Designing a minibinder for tRNA 4-demethylwyosine synthase

How does a small protein grip a surface that mixes positive charges, oily side chains and exposed backbone? Every polar group it buries gives up water and needs a new partner, and every nonpolar patch calls for a matching shape. We meet this problem on S-adenosyl-L-methionine-dependent tRNA 4-demethylwyosine synthase from Methanomicrobiales. All the structures and outcomes here are computed predictions, plausible but not verified by measurement.

Here is the target: MIDLLTREGFSTFLVTNGTRPDVVARCRPFQTYVSLTAPDNETYRKVCRPMEDTWEAIQQSLSLLGSRRSAIRVTLVRGYNDFSPDAYARMIQDSGASFVEVKGYMFLGYSRKRLERGNMPSFAHVKEFAEKIAAACDYEARDENPASRVVCLERIR

And here is the starting binder, 92 residues long: RQFDEDEVLDSQRSSDGSHELGVFPDEDDPDDPLDVVRAINETGTELQRFKNLDFVDVDLIYRDGQFYLEAIIYDESEGDDVLRIYRIPLNN

At the outset, the binder's seventh strand pairs with the target's backbone, while several of its aspartates face arginines and a lysine. Each variant is made from the best design so far, which we'll call the parent sequence.

We begin on that seventh strand, with Arg84 to Phe and Ile85 to Thr. Arg84 only grazes the target, while Ile85 pairs backbones with target Phe13 and rests against Phe13, Val15 and Tyr33. In this variant, the binder's predicted hold is weaker. No reliable pose emerges, though small, polar threonine may cover that oily patch poorly.

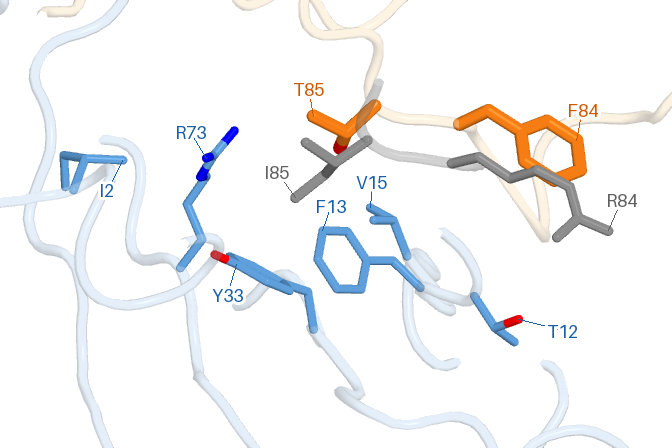
Arg84 to Phe and Ile85 to Thr, with old side chains gray, new ones orange, and target residues, including Phe13, Val15 and Tyr33, blue. Throughout, dashed lines are the polar contacts of just the one model drawn; only those that persist from model to model count as bonds in the text.

Next we change Val58 to Ile and Tyr74 to Met. Val58, on the fifth strand, lies against target Met106, and Tyr74, on the sixth, just reaches target Ile2. The predicted outcome for binding is a decline. The binder's placement is uncertain, so the contacts offer no explanation.

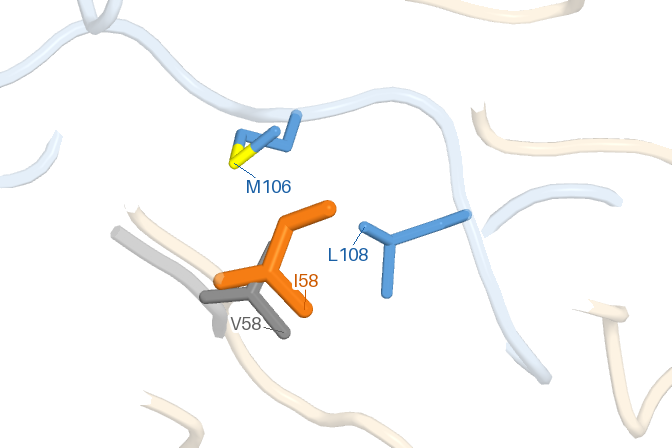
Val58 to Ile, beside target Met106 and Leu108.

Now we assess Gln12 to Ala with Asp81 to Asn. Gln12, on the first strand, touches target Ala147 and Ser148. Asp81, on the seventh, hydrogen-bonds to target Thr16, Asn17 and Thr19 and forms a salt bridge with Arg20. The variant is predicted to underperform the parent sequence, and finds no dependable pose. Losing the bridge could matter, but so could shortening residue 12.

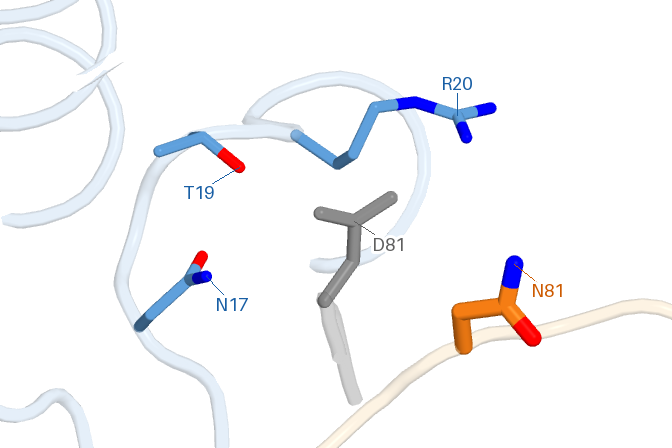
Asp81 to Asn, overlaid on the parent's pose, near target Asn17, Thr19 and Arg20.

Consider Asp10 to Val and Val56 to Leu. Asp10, on the first strand, touches target Met106 and pairs its charge with Arg149, while Val56, on the fifth, brushes target Leu108. Here the predicted hold is far stronger, and this becomes the parent sequence.

The binder shifts. Val10 sits against target Met106 and Ser148, and Leu56 still only brushes Leu108. Binder Leu9 leaves target Arg112 for Phe107, and the backbone hydrogen bonding to target Arg117 passes from Leu9 to Glu5 and Val8. Valine favors strands and suits a methionine neighbor, which may be worth more than the salt bridge, although either mutation could drive the gain.

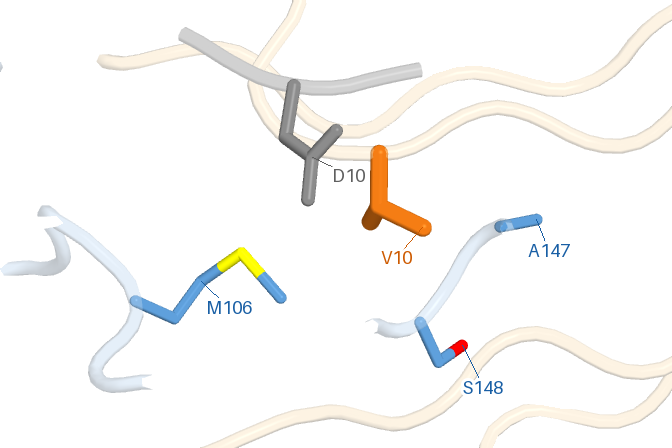
Asp10 to Val, with the earlier binder overlaid on the variant's pose, near target Met106, Ala147 and Ser148.

On the seventh strand we change Asp81 to Asn and Arg87 to Ala. In the shifted pose, Asp81 touches target Val15 and pairs with its backbone, while Arg87 hardly reaches target Thr6. The computed outcome is an improvement, and both mutations carry forward. Asn81 keeps the same contacts, and Ala87 grazes target Leu5. A neutral amide may sit more easily beside valine than a charge does. Notice that we saw this mutation in a losing variant, but with another companion and different neighbors.

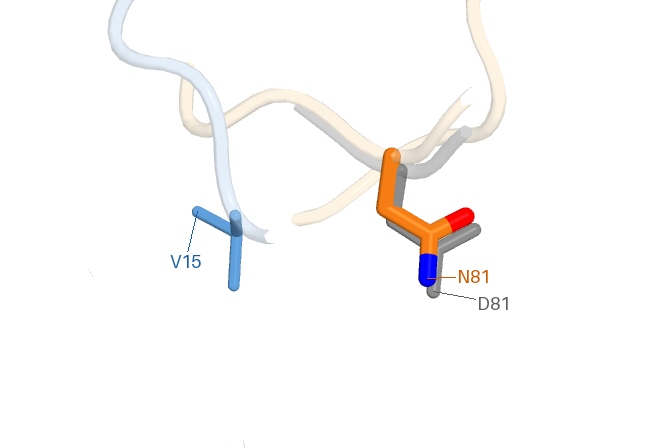
Asp81 to Asn, beside target Val15.

Take Asp32 to Tyr with Leu34 to Glu. Asp32, in a loop, hydrogen-bonds to target Tyr110, and the backbone of Leu34, on the third strand, bonds to target Arg112. The variant is predicted to perform like the parent sequence, which we keep. Tyr32 only skims Tyr110, and the pose shifts, costing binder Leu83 its backbone pairing with target Phe13. Glu34 retains its bond, presumably because a backbone bond needs no particular side chain.

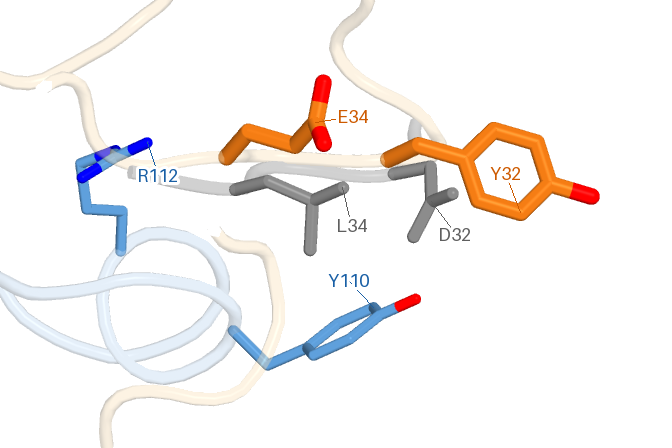
Asp32 to Tyr and Leu34 to Glu, with target Tyr110 and Arg112.

What about Leu9 to Phe and Phe55 to His? Leu9 leans on target Phe107, and Phe55, in a loop, lightly touches target Leu108. The modelled hold is far weaker, with no trustworthy pose. A rigid ring may not fit where leucine does, or histidine may support the binder's own fold less well.

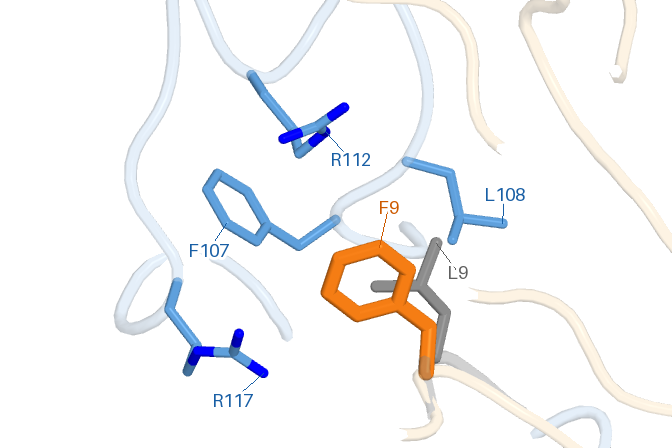
Leu9 to Phe, among target Phe107, Leu108, Arg112 and Arg117.

We change Asp35 to Tyr and Tyr86 to Phe. Asp35, on the third strand, touches target Leu108, hydrogen-bonds to the backbone of Gly109 and makes a salt bridge with Arg112. Binder Tyr86 rests on target Ile2. The predicted outcome is a steep decline, and the pose is unresolved. Residue 86 loses only a hydroxyl, so suspicion falls on losing the compact carboxylate at 35, which serves two polar partners at once.

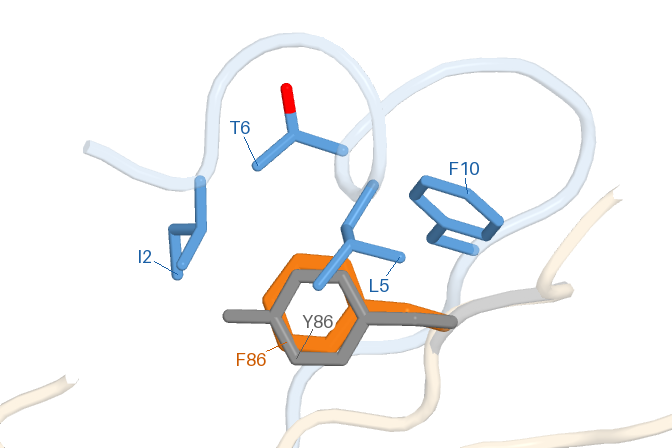
Tyr86 to Phe, overlaid on the parent's pose, near target Ile2, Leu5 and Phe10.

Next we assess Pro25 to Asp and Asp57 to Asn. Pro25, on the second strand, lies against target Arg112, and Asp57, on the fifth, bridges target Arg73 and Lys103. This variant is predicted to fall far short of the parent sequence, without a clear pose. Asparagine has nearly aspartate's shape but no charge, so it probably serves two positive partners poorly. Replacing the proline may also alter the backbone.

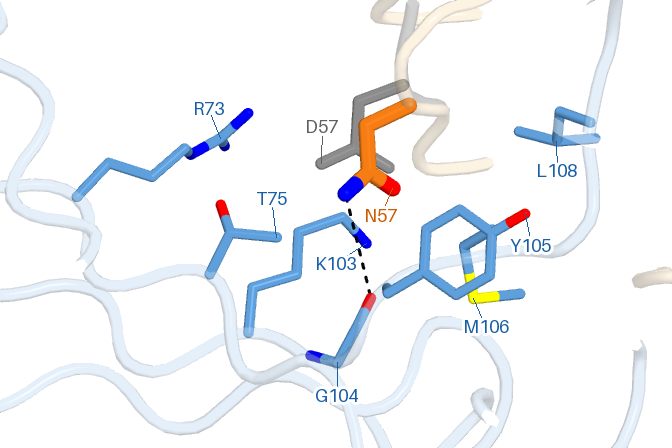
Asp57 to Asn, with target residues including Arg73 and Lys103.

Now come Val8 to Ile, in a loop, and Leu60 to Tyr, on the fifth strand. Both old residues hydrogen-bond through their backbones, Val8 to target Arg117 and Leu60 to target Asn145 and Ser148. The expected hold is far weaker. We have no reliable pose, but added bulk could push either stretch of backbone away from its partner.

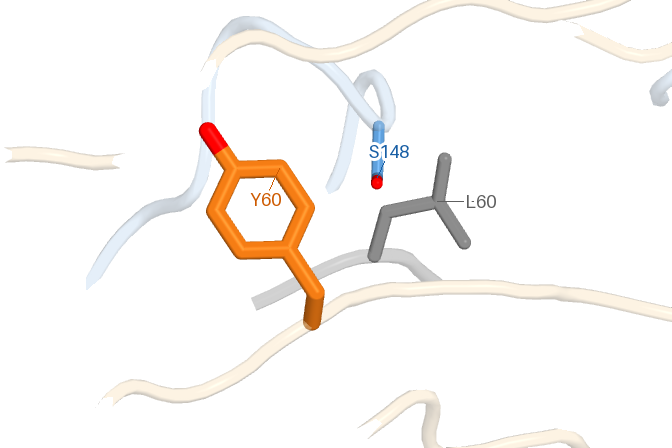
Leu60 to Tyr, overlaid on the parent's pose, beside target Ser148.

We change Val8 to Ile again, now with Ile72 to Glu. Ile72, on the sixth strand, rests against target Arg73. The outcome for predicted binding is a large decline. Glu72 does form a salt bridge with Arg73, and Ile8 keeps its bond to target Arg117, though binder Glu5 loses its own. The bridge may not repay the cost of stripping water from glutamate. But Ile8 appears in two poor variants, so it remains a suspect.

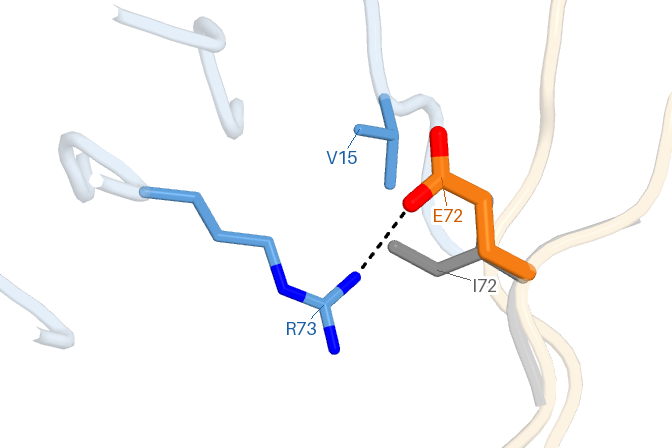
Ile72 to Glu, with target Val15 and Arg73.

Let's assess Ala87 to Phe and Ile88 to Leu. Ala87 grazes target Leu5, and Ile88, in the following loop, has no lasting contact. The variant is predicted to underperform the parent sequence by a wide margin. Phe87 reaches target Phe10 and Leu88 brushes Leu5, while binder Glu5 again loses its bond to target Arg117. These contacts don't readily explain so large a drop.

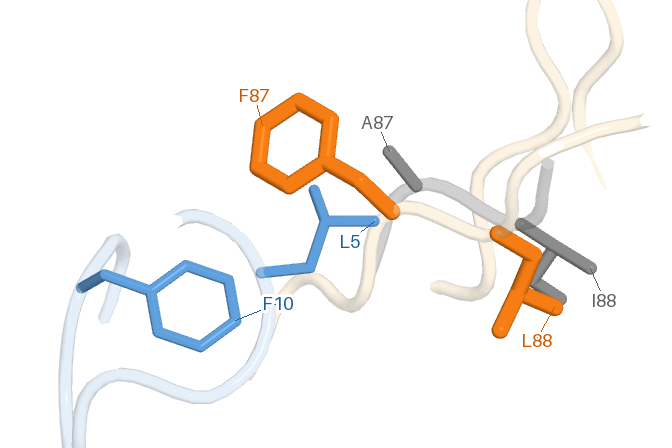
Ala87 to Phe and Ile88 to Leu, near target Leu5 and Phe10.

Consider Phe50 to Thr with Leu60 to Ile. Phe50, on the fourth strand, presses on target Leu4, and Leu60 has its backbone bonds to target Asn145 and Ser148. The predicted hold is weaker. Thr50 only skims the target's first few residues, Ile60 loses steady contact, and binder Val58 loses a backbone bond to target Lys103, although Leu9 gains packing. Threonine may be too short, and isoleucine's branch near the backbone may disturb the fifth strand.

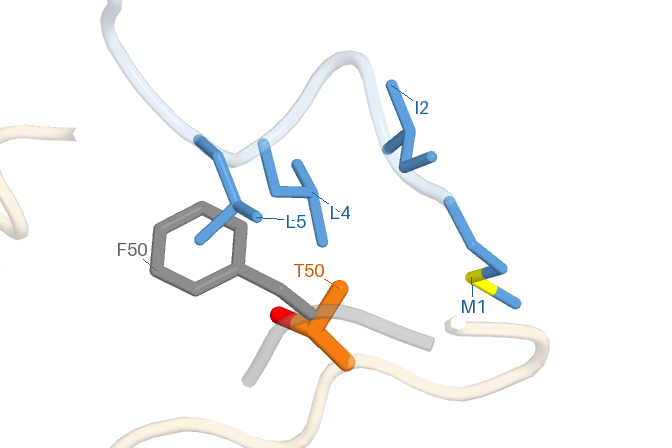
Phe50 to Thr, near target Met1, Ile2, Leu4 and Leu5.

We change Val23 to Tyr, on the second strand, and Leu56 to Trp. Both old residues make only glancing contact with target Leu108. The computed outcome is a sharp decline, with no settled pose. Light contact need not mean spare room, and two large rings may crowd this spot.

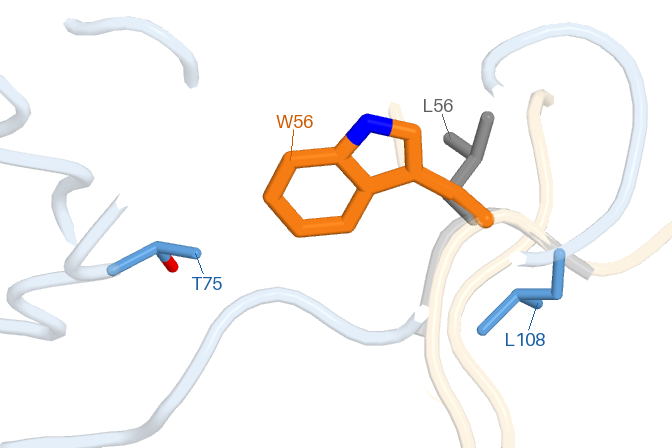
Leu56 to Trp, with target Thr75 and Leu108.

Now we assess Gln12 to Val and Asp59 to Gln. Both old residues hydrogen-bond to target Asn145, and Asp59, on the fifth strand, also touches and bonds to Ser148. The variant is predicted to outperform the parent sequence, and takes its place. Val12 makes no steady contact. Gln59 keeps the bond to Asn145 and lies against Asn145, Ser148 and Val150. Its longer, neutral side chain plausibly covers more surface, while valine may steady the first strand.

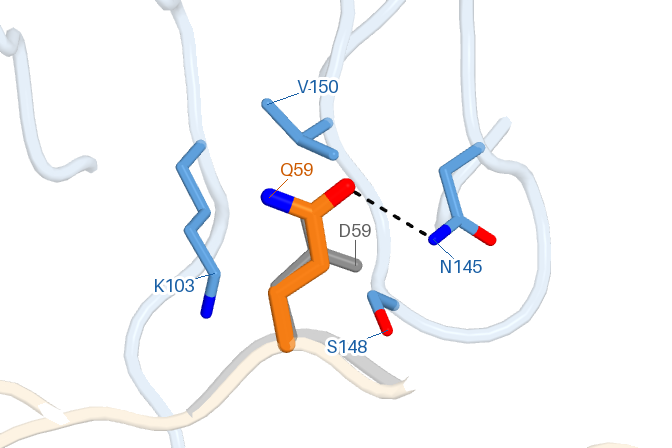
Asp59 to Gln, among target Lys103, Asn145, Ser148 and Val150.

Take Asp35 to Tyr with Leu83 to Val. Asp35 still engages target Leu108, Gly109 and Arg112, while Leu83 pairs backbones with target Phe13 and covers Phe13, Val15 and Tyr33. The modelled hold is far weaker. Tyr35 merely brushes Leu108, and nearby binder Pro25 and Pro33 lose contacts with the target helix. Val83 keeps the backbone pairing but touches only Phe13. Both sites give something up, so both probably contribute.

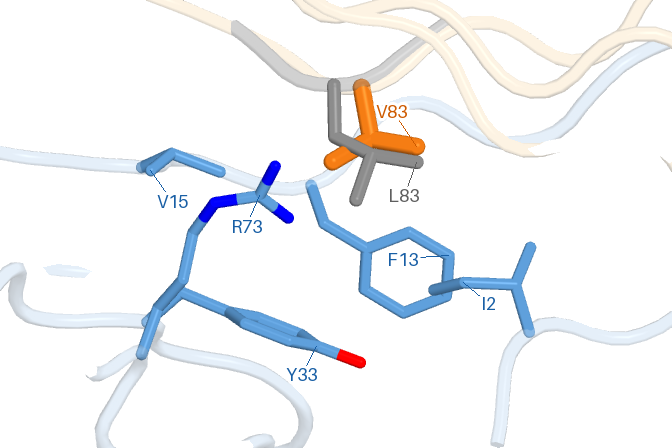
Leu83 to Val, with target residues including Phe13, Val15 and Tyr33.

We change Asp35 to Glu and Ala87 to Arg. Asp35 has those same three partners, and Ala87 now rests on target Arg7. The predicted outcome is a large decline. Glu35 keeps target Leu108 and Gly109 but loses the salt bridge to Arg112, and Arg87 lies against target Leu5. One extra carbon may misplace the charge, and an arginine near target Arg7 may be repelled.

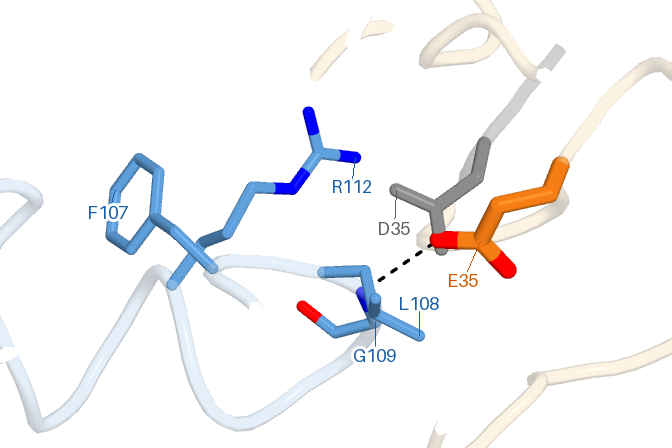
Asp35 to Glu, beside target Phe107, Leu108, Gly109 and Arg112.

The best design overall carries Asp10 to Val, Gln12 to Val, Val56 to Leu, Asp59 to Gln, Asp81 to Asn and Arg87 to Ala. It is predicted to bind far better than the start, through a confidently modelled interface.

Here is its sequence: RQFDEDEVLVSVRSSDGSHELGVFPDEDDPDDPLDVVRAINETGTELQRFKNLDFLDVQLIYRDGQFYLEAIIYDESEGDNVLRIYAIPLNN

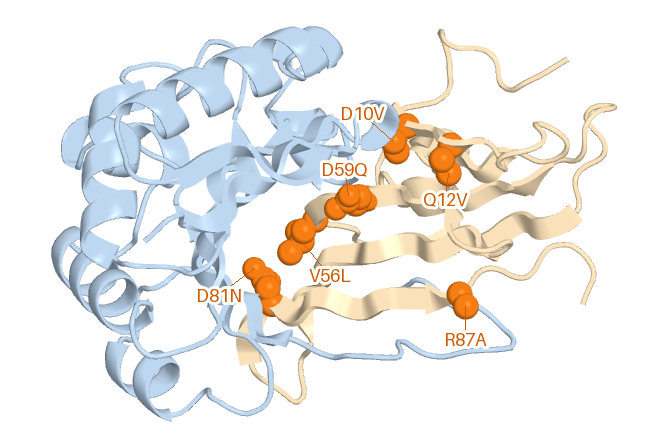
The final complex, with the target pale blue, the binder pale orange, and side chains that differ from the start as orange spheres.

So what does this target want? Mutations came in pairs, so preferences at single positions remain inferences. The predictions favor short, well-placed acids: binder Asp35 against target Gly109 and Arg112, and Asp57 between target Arg73 and Lys103. They favor modest aliphatic side chains on the oily patches, with Leu9 on target Phe107, Val10 on Met106, and Leu83 across Phe13, Val15 and Tyr33. They also favor neutral amides at binder positions 59 and 81, a small residue at 87, and intact backbone hydrogen bonds along the fifth and seventh strands.

The predictions argue against replacing either key aspartate, shortening Leu83 or Phe50, putting a charge at 72, or introducing large rings at 9, 23, 56, 60 or 87. On this surface, a new salt bridge or a bigger side chain is no guarantee of better predicted binding.